Researcher: The target is thioredoxin from Jeotgalibacillus: MVQITANQFYDQMKLMDQPVVLKFSADWCSGCRQIAPVAEAVSEEYSDSVKFYEVNVDQEPELAEQFGVMSLPTFIAFKDGEETGREVAPSASEDTLKAFIKNFTK

The starting antibody Fv, numbered sequentially along each chain, is: VH: EVQLVQSGPELKKPGASVKVSCKASGYTFTKHFMNWVRQAPGQGLEWMGWILVSRDKPTYADDFKGRFVFSLDTSVSTAYLQISSLKAEDTAVYYCERGMPLENWGQGTLVTVSS VL: DIQVTQSPSSLSASVGDRVTITCITSTDSDAGGNWYQQKPGKVPKLLISGGSNLRPGVPSRFSGSGSGTDFTLTISSLQPEDVATYYCLQAHNGLSTFGQGTKVEIK

This is the structural model for those sequences.
Amino acid sequence: MVQITANQFYDQMKLMDQPVVLKFSADWCSGCRQIAPVAEAVSEEYSDSVKFYEVNVDQEPELAEQFGVMSLPTFIAFKDGEETGREVAPSASEDTLKAFIKNFTK
Amino acid sequence: EVQLVQSGPELKKPGASVKVSCKASGYTFTKHFMNWVRQAPGQGLEWMGWILVSRDKPTYADDFKGRFVFSLDTSVSTAYLQISSLKAEDTAVYYCERGMPLENWGQGTLVTVSS
Amino acid sequence: DIQVTQSPSSLSASVGDRVTITCITSTDSDAGGNWYQQKPGKVPKLLISGGSNLRPGVPSRFSGSGSGTDFTLTISSLQPEDVATYYCLQAHNGLSTFGQGTKVEIK
Repeated sequence: MVQITANQFYDQMKLMDQPVVLKFSADWCSGCRQIAPVAEAVSEEYSDSVKFYEVNVDQEPELAEQFGVMSLPTFIAFKDGEETGREVAPSASEDTLKAFIKNFTK
Repeated sequence: EVQLVQSGPELKKPGASVKVSCKASGYTFTKHFMNWVRQAPGQGLEWMGWILVSRDKPTYADDFKGRFVFSLDTSVSTAYLQISSLKAEDTAVYYCERGMPLENWGQGTLVTVSS
Repeated sequence: DIQVTQSPSSLSASVGDRVTITCITSTDSDAGGNWYQQKPGKVPKLLISGGSNLRPGVPSRFSGSGSGTDFTLTISSLQPEDVATYYCLQAHNGLSTFGQGTKVEIK
């Protein structure tokens, strides 16, 4: 999953029309490590229709503040330039992440 | 429907200032961006910069750092472009533009600077 | 700021011709280039977003391709209503830049 800076995310939102999912994480976050293989697998399955990016909150604190990210991991979906939904600290389950993608990127 | 309605044409002398307004409707103003674009007569489009509305944070292209200021009044869903110390070369149509896939342009504001 | 070189600056072609316009950037784009059409006295109109996504209502003779530093707009069969100036837009690190424009005429 590609890491993204705040400016790269804003460039995507200004010019691109494909749905985007941001995964907010940090190196010290154990839940982030647990869900990472599941998130990677799901992101590859949906890569033709959804762009997936990782935001390291220690490297991009402004972006975490912009979206009010209070817990990790947090997944936020965007479509047509707007947030459509989020999952805060979801279980490390493909079914949970696939449901999130189906609900908020179509 | 998304609409961007800009203030009317301006005729100014060199050294004056101008403030162009861009009133947005049909969407949640604070959840989006506003770009500013200049087009001098007979010339191409120039991207001037943008403002992150939610944080009132402008970013300027290099050629527009200094005399050009982006600002907001979110109570009336309006973005502003202020140009100080006007020069003849500032004569142009100025557009506001809300990017992303439902892109909308304001109708443009002609600013004419002439002695 | 990212530098964007659009070519050619102008072209003249016959109805039915294939027209190709290129847009080359000084560094990789963070967002794939958008392509705009502007007719005299009109506001610009977005034709292609994200390098290749045709906007609703835009004729299928328009297509976009490319990624990174090289982007192309193609008109597969030029029509009289396609007489306009065309611009690419690229973005990098929070800044965007238009190409210089390509004026397309019918000869």

Modeller: Every structure here is predicted, and every binding outcome is computed from those structures rather than measured.

Researcher: What does heavy-chain Trp50Tyr do in the first round?

Modeller: Predicted affinity is about the same, so the starting design remains the template, the best design so far. Tryptophan rests against target Tyr10 and Lys14, while the smaller tyrosine only grazes them and Asn7. Hydrogen bonds to target Glu82 and Asp17 also disappear, and the contacts don't explain why these losses cost so little.

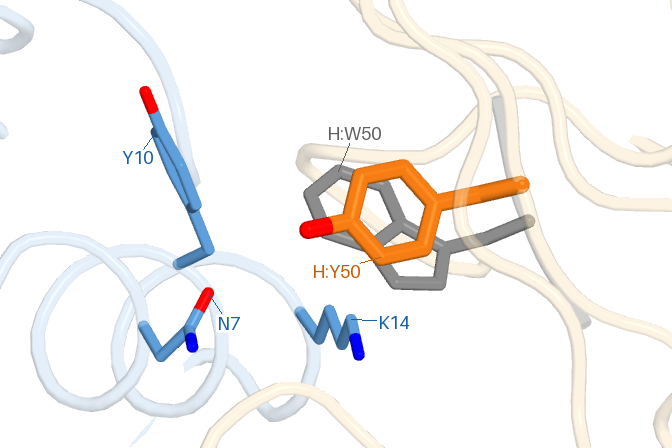
Heavy-chain Trp50Tyr is shown near target Asn7, Tyr10 and Lys14, with the old side chain gray, the new one orange and target residues blue. Throughout, dashed lines are the polar contacts of just the one model drawn; the description keeps to bonds found in a majority of the models.

Researcher: And heavy-chain Pro101Ile with light-chain Ser49Leu?

Modeller: This is expected to be a much weaker binder, so the template stays. Proline lies against target Asp17 and Asp80, and serine hydrogen-bonds to Asp17. Leucine cannot make that bond, but the variant has no reliable pose from which to assign blame.

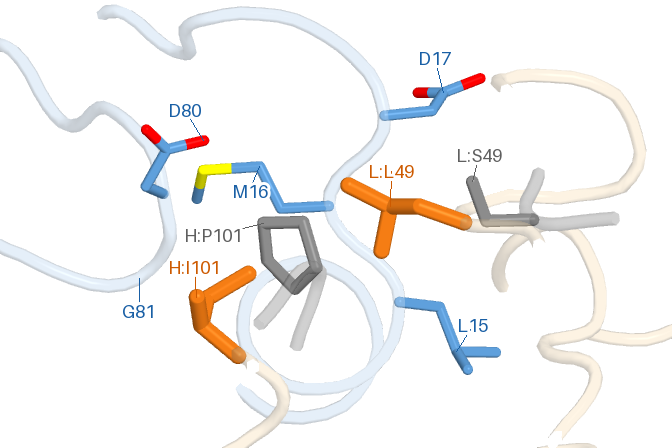
Light-chain Ser49Leu and heavy-chain Pro101Ile appear with target Leu15, Met16, Asp17 and Asp80.

Researcher: What about light-chain Ala31Asp/Gly50Asp/Leu95Arg/Ser96Gly?

Modeller: Predicted affinity is far lower, and the set is dropped. Light-chain Ala31 nestles among target Asp11, Gln12, Leu15 and Met16, while the other three make only glancing contact. An aspartate could be unwelcome in that acidic and greasy patch, though no dependable pose confirms this.

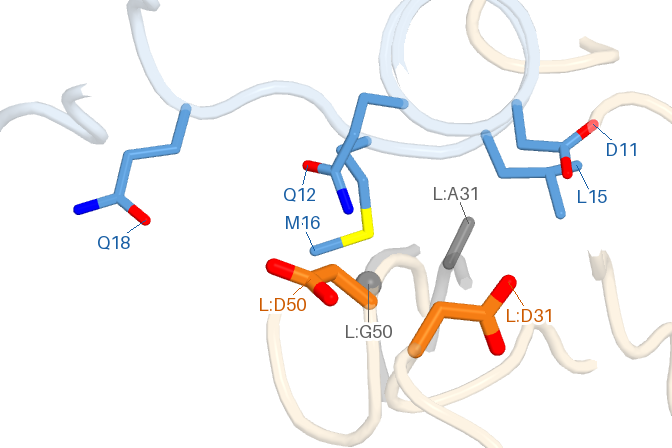
Light-chain Ala31Asp/Gly50Asp is overlaid on the template's pose, near target Asp11, Gln12, Leu15 and Met16.

Researcher: How does heavy-chain Phe33Tyr/Met34Ile/Leu52Val fare with light-chain Ala31Ile?

Modeller: It is expected to hurt badly and is not kept. In the template, heavy-chain Phe33 contacts target Tyr10, Met13 and Lys14, heavy-chain Leu52 meets that same tyrosine, and heavy-chain Met34 has no steady contact. The added hydroxyl or the bulkier light-chain Ile31 might crowd the interface, but the variant cannot be placed with confidence.

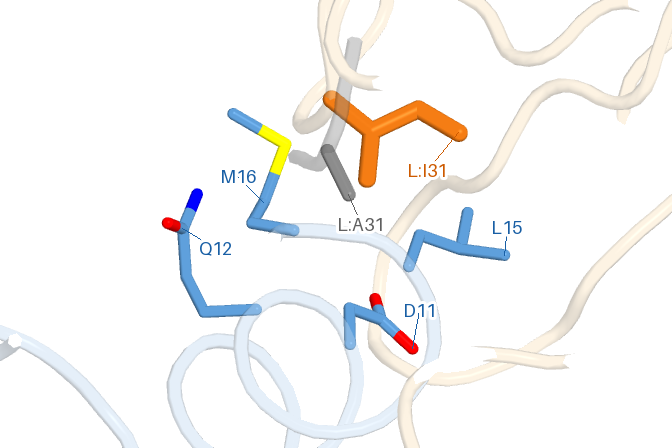
Light-chain Ala31Ile is overlaid on the template's pose, beside target Asp11, Gln12, Leu15 and Met16.

Researcher: What happens with heavy-chain Trp50Phe and light-chain Gly94Asn?

Modeller: Predicted affinity is lower, so the template holds. Phenylalanine loses tryptophan's packing against target Tyr10 and Lys14. Asparagine keeps the backbone hydrogen bond to target Asp11 and adds contact with Asn7 and Tyr10. Elsewhere, target Asp17 loses its bonds to light-chain Ser49 and Arg55, the arginine turning to target Asp80. Tyrosine also loosens the packing at heavy-chain position 50 without a penalty, so the smaller ring may not be the whole cause.

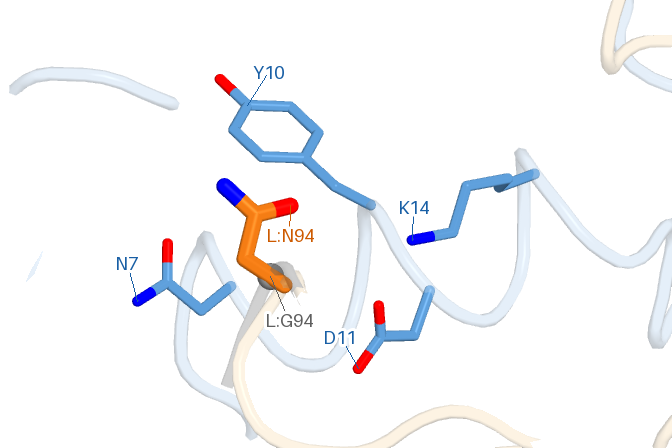
Light-chain Gly94Asn is shown with target Asn7, Tyr10, Asp11 and Lys14.

Researcher: And heavy-chain Phe33Leu with light-chain Gly50Ala/Asn53Trp/Leu95Gln?

Modeller: A far weaker binder is expected, and nothing carries forward. The set removes an aromatic ring from beside target Tyr10, Met13 and Lys14, and puts a bulky tryptophan where asparagine hydrogen-bonds to target Asp17. Either might matter, but there is no trustworthy pose to inspect.

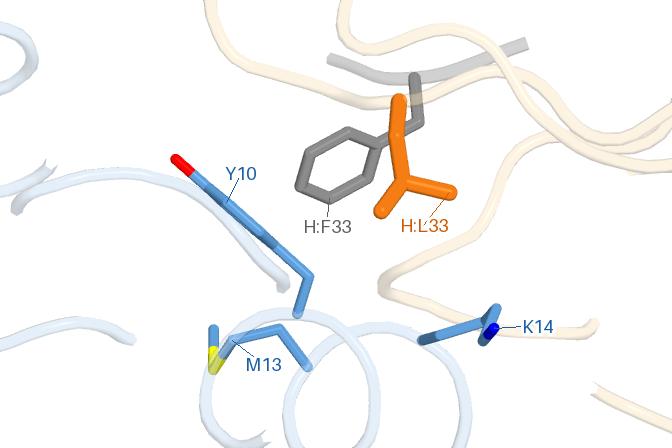
Heavy-chain Phe33Leu appears beside target Tyr10, Met13 and Lys14.

Researcher: What about heavy-chain Leu52Ser/Met100Phe with light-chain His92Tyr/Ser96Thr?

Modeller: Predicted affinity is higher, and this becomes the template. In CDR-H2, Ser52 trades leucine's packing on target Tyr10 for a hydrogen bond to target Gln66. In CDR-H3, Phe100 lies against target Tyr10 and Met13, whereas methionine reaches Met13, Lys14, Met16 and Gly81. Light-chain Tyr92 makes a backbone hydrogen bond to target Asp11, and light-chain Thr96 hydrogen-bonds to target Lys14, both replacing faint contacts.

Heavy-chain Arg98 also gains a salt bridge to target Glu82, while heavy-chain Lys57 loses one to target Glu62. The new polar pairings plausibly suit this charged surface, but no single substitution can take the credit.

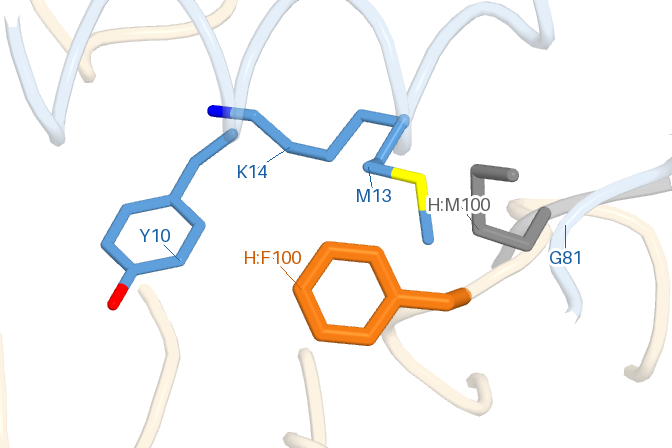
Heavy-chain Met100Phe is shown with the old binder overlaid on the new pose, near target Tyr10, Met13, Lys14 and Gly81.

Researcher: What does the reversal, heavy-chain Phe100Met, do?

Modeller: Predicted affinity is essentially unchanged, and the template keeps phenylalanine. Both side chains sit against target Tyr10 and Met13, so either large hydrophobic group seems adequate. The previous gain therefore probably comes from among the other three substitutions.

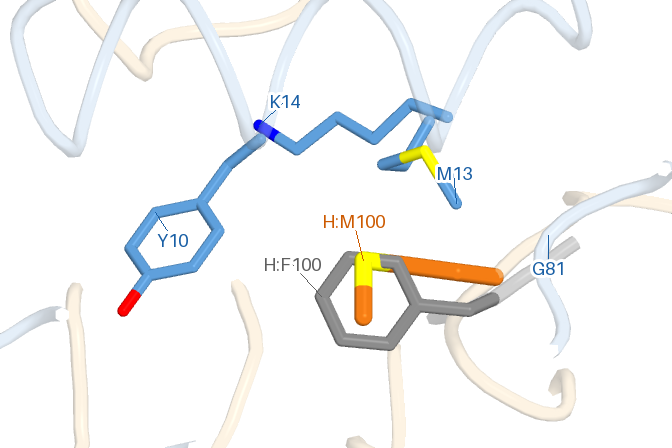
Heavy-chain Phe100Met appears with target Tyr10, Met13, Lys14 and Gly81.

Researcher: How about heavy-chain Ser52Thr/Gly99Arg with light-chain Asp30Glu/Gly50Asn?

Modeller: That is expected to hurt greatly, leaving the template as it is. Heavy-chain Gly99 skims target Lys14, and light-chain Gly50 bonds backbone to backbone with target Leu15, so larger residues may not fit. The hydrogen bonds from heavy-chain Ser52 to target Gln66 and light-chain Asp30 to target Gln12 could also suffer. Without a reliable pose, this is conjecture.

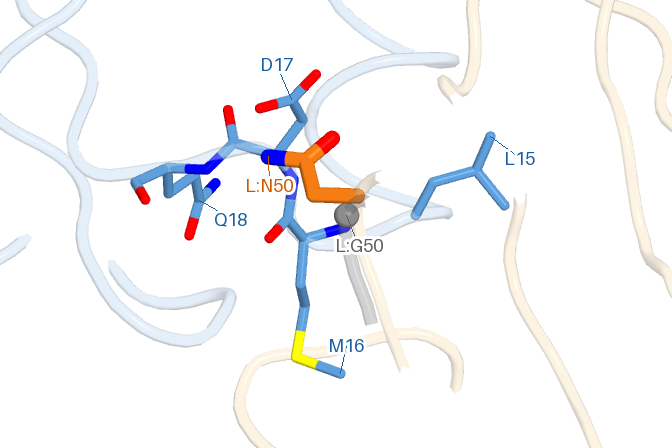
Light-chain Gly50Asn is overlaid on the template's pose, near target Leu15, Met16, Asp17 and Gln18.

Researcher: And heavy-chain Pro101Ile with light-chain Asn53Arg?

Modeller: This is expected to be a stronger binder, and both substitutions enter the template. Isoleucine contacts target Met16 in place of proline's contact with target Gly81. Asparagine only brushes target Gln18, but arginine hydrogen-bonds to the target's Met16 backbone, lies along Asp17 and forms a salt bridge with Asp80. A long, positive side chain seems suited to this acidic patch, although the round doesn't separate the two substitutions.

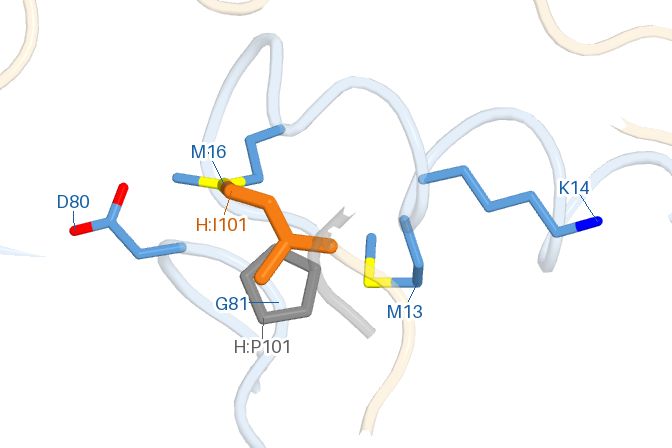
Heavy-chain Pro101Ile is shown with target Met13, Lys14, Met16, Asp80 and Gly81.

Researcher: What does light-chain Ser49Leu do by itself?

Modeller: It is expected to help and is kept. This framework serine grazes target Leu15 and Met16, and leucine extends that light contact to Lys14 and Asp80. Heavy-chain Arg55 also gains a hydrogen bond to target Tyr10. Leucine may fill space better, though such faint contacts explain little. The template now contains both substitutions from the second round, so their effect appears to depend on the surrounding residues.

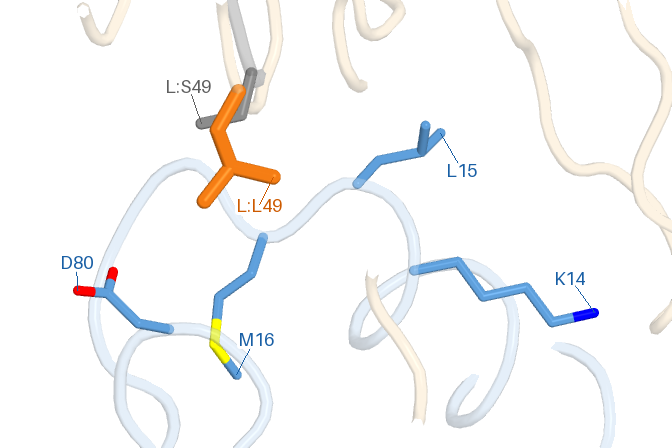
Light-chain Ser49Leu appears near target Lys14, Leu15, Met16 and Asp80.

Researcher: What about light-chain Leu49Tyr/Arg55Leu?

Modeller: Predicted affinity is much lower, and the pair is discarded. Arginine's salt bridge to target Asp80 vanishes, and its replacement has no steady contact. The antibody adopts a different pose, with the tyrosine against target Trp28 and hydrogen-bonded to target Asp58. Lost charge, added bulk or both may disfavor the original site.

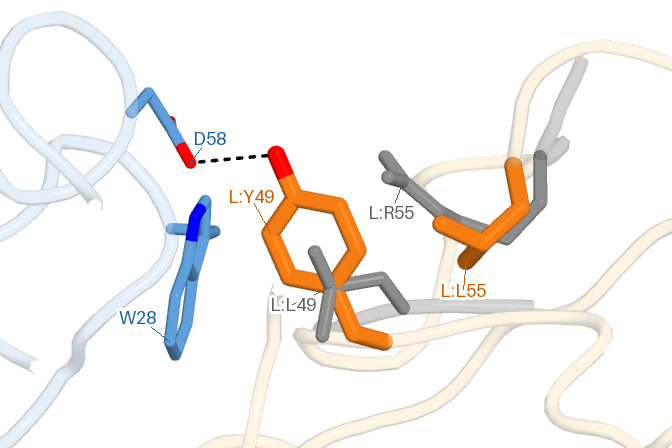
Light-chain Leu49Tyr/Arg55Leu is shown with the old binder overlaid on the new pose, near target Trp28 and Asp58.

Researcher: And light-chain Arg53Tyr?

Modeller: A much weaker binder is expected, so arginine stays. Its packing on target Asp17 and salt bridge to Asp80 are lost, and tyrosine meets target Trp28 in a different pose. This lone substitution suggests that a neutral ring is a poor match for the acidic patch.

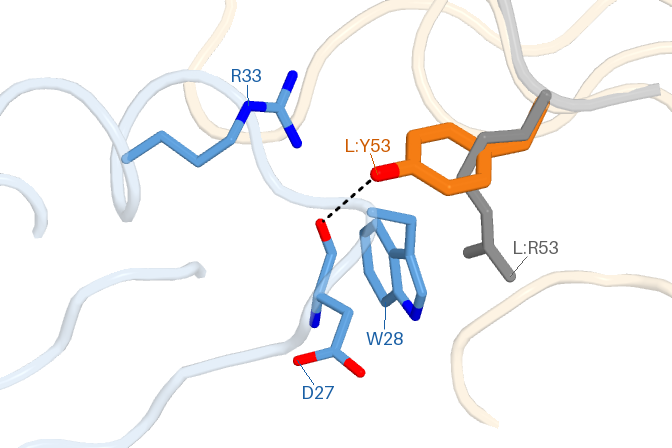
Light-chain Arg53Tyr is shown with the old binder overlaid on the new pose, near target Asp27, Trp28 and Arg33.

Researcher: How does heavy-chain Arg98Glu fare with light-chain Arg53Phe?

Modeller: It is expected to hurt severely, and the template stands. The salt bridges to target Glu82 and Asp80 both go. Glutamate finds no steady partner, and phenylalanine settles on target Trp28 as the pose changes. Repulsion from target Glu82 is plausible, but tyrosine alone at light-chain position 53 has a similar effect, so the charge reversal's share is unknown.

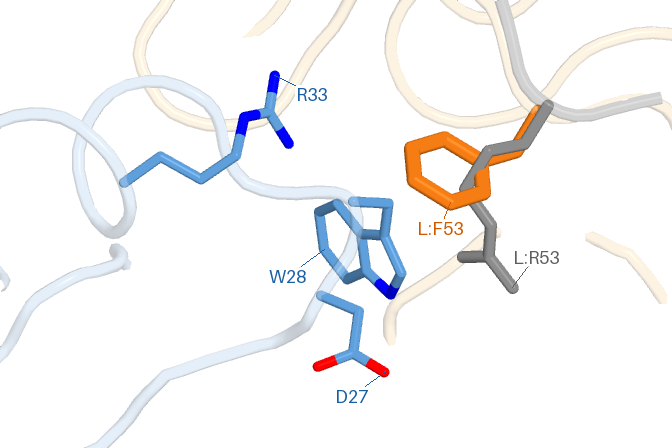
Light-chain Arg53Phe is shown with the old binder overlaid on the new pose, beside target Asp27, Trp28 and Arg33.

Researcher: What about heavy-chain Ile101Gly?

Modeller: Predicted affinity is far lower, so isoleucine remains. In the current template it leans on target Asp80, whereas glycine scarcely reaches target Met13 and Lys14. Light-chain Arg55 loses its bridge to target Asp80, light-chain Ala91 loses its packing on target Lys14 and Leu15, and light-chain Asp30 approaches the like-charged target Asp11. The bulk of isoleucine, or of proline earlier, probably helps seat both chains.

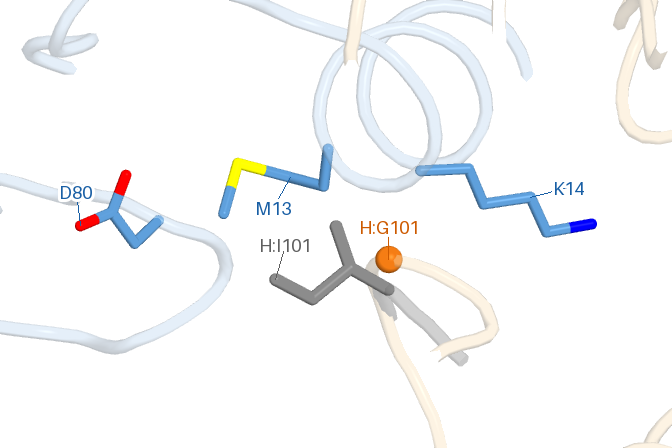
Heavy-chain Ile101Gly appears with target Met13, Lys14 and Asp80.

Researcher: Which design is best overall?

Modeller: The one carrying heavy-chain Leu52Ser/Met100Phe/Pro101Ile and light-chain Ser49Leu/Asn53Arg/His92Tyr/Ser96Thr. Its predicted affinity is far higher than the start's, and its interface is modelled with confidence.

Its sequence is: VH: EVQLVQSGPELKKPGASVKVSCKASGYTFTKHFMNWVRQAPGQGLEWMGWISVSRDKPTYADDFKGRFVFSLDTSVSTAYLQISSLKAEDTAVYYCERGFILENWGQGTLVTVSS VL: DIQVTQSPSSLSASVGDRVTITCITSTDSDAGGNWYQQKPGKVPKLLILGGSRLRPGVPSRFSGSGSGTDFTLTISSLQPEDVATYYCLQAYNGLTTFGQGTKVEIK

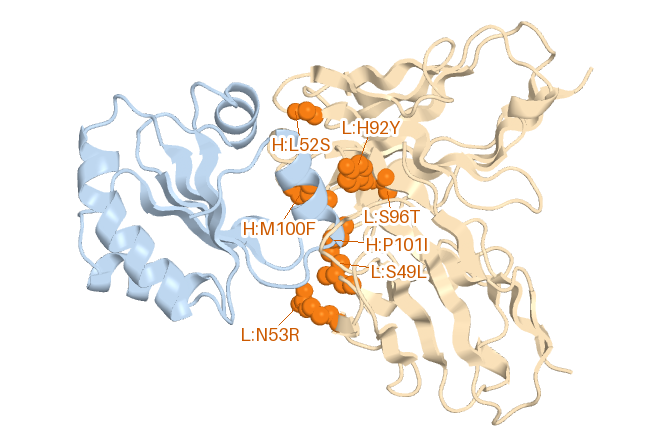
The whole final complex shows the target in pale blue and the binder in pale orange, with side chains that differ from the start as orange spheres.

Researcher: What does this target want from a binder?

Modeller: The predictions favor positive charges facing its acidic residues: light-chain Arg53 and Arg55 at target Asp80, heavy-chain Arg98 at target Glu82, and heavy-chain Arg55 at target Glu62. Around target Tyr10, Met13 and Lys14, they favor large hydrophobic groups, namely heavy-chain Phe33, tryptophan or tyrosine at 50, and phenylalanine or methionine at 100. Heavy-chain Ile101 and light-chain Leu49 add aliphatic bulk. Small hydroxyl side chains at heavy-chain 52 and light-chain 96 bond to target Gln66 and Lys14, though their support comes from a combined round.

The predictions argue against an aromatic ring at light-chain 53 and glycine at heavy-chain 101. Less certainly, because other substitutions accompany them, they also discourage replacing light-chain Arg55 or enlarging light-chain Ala31, light-chain Gly50 or heavy-chain Gly99.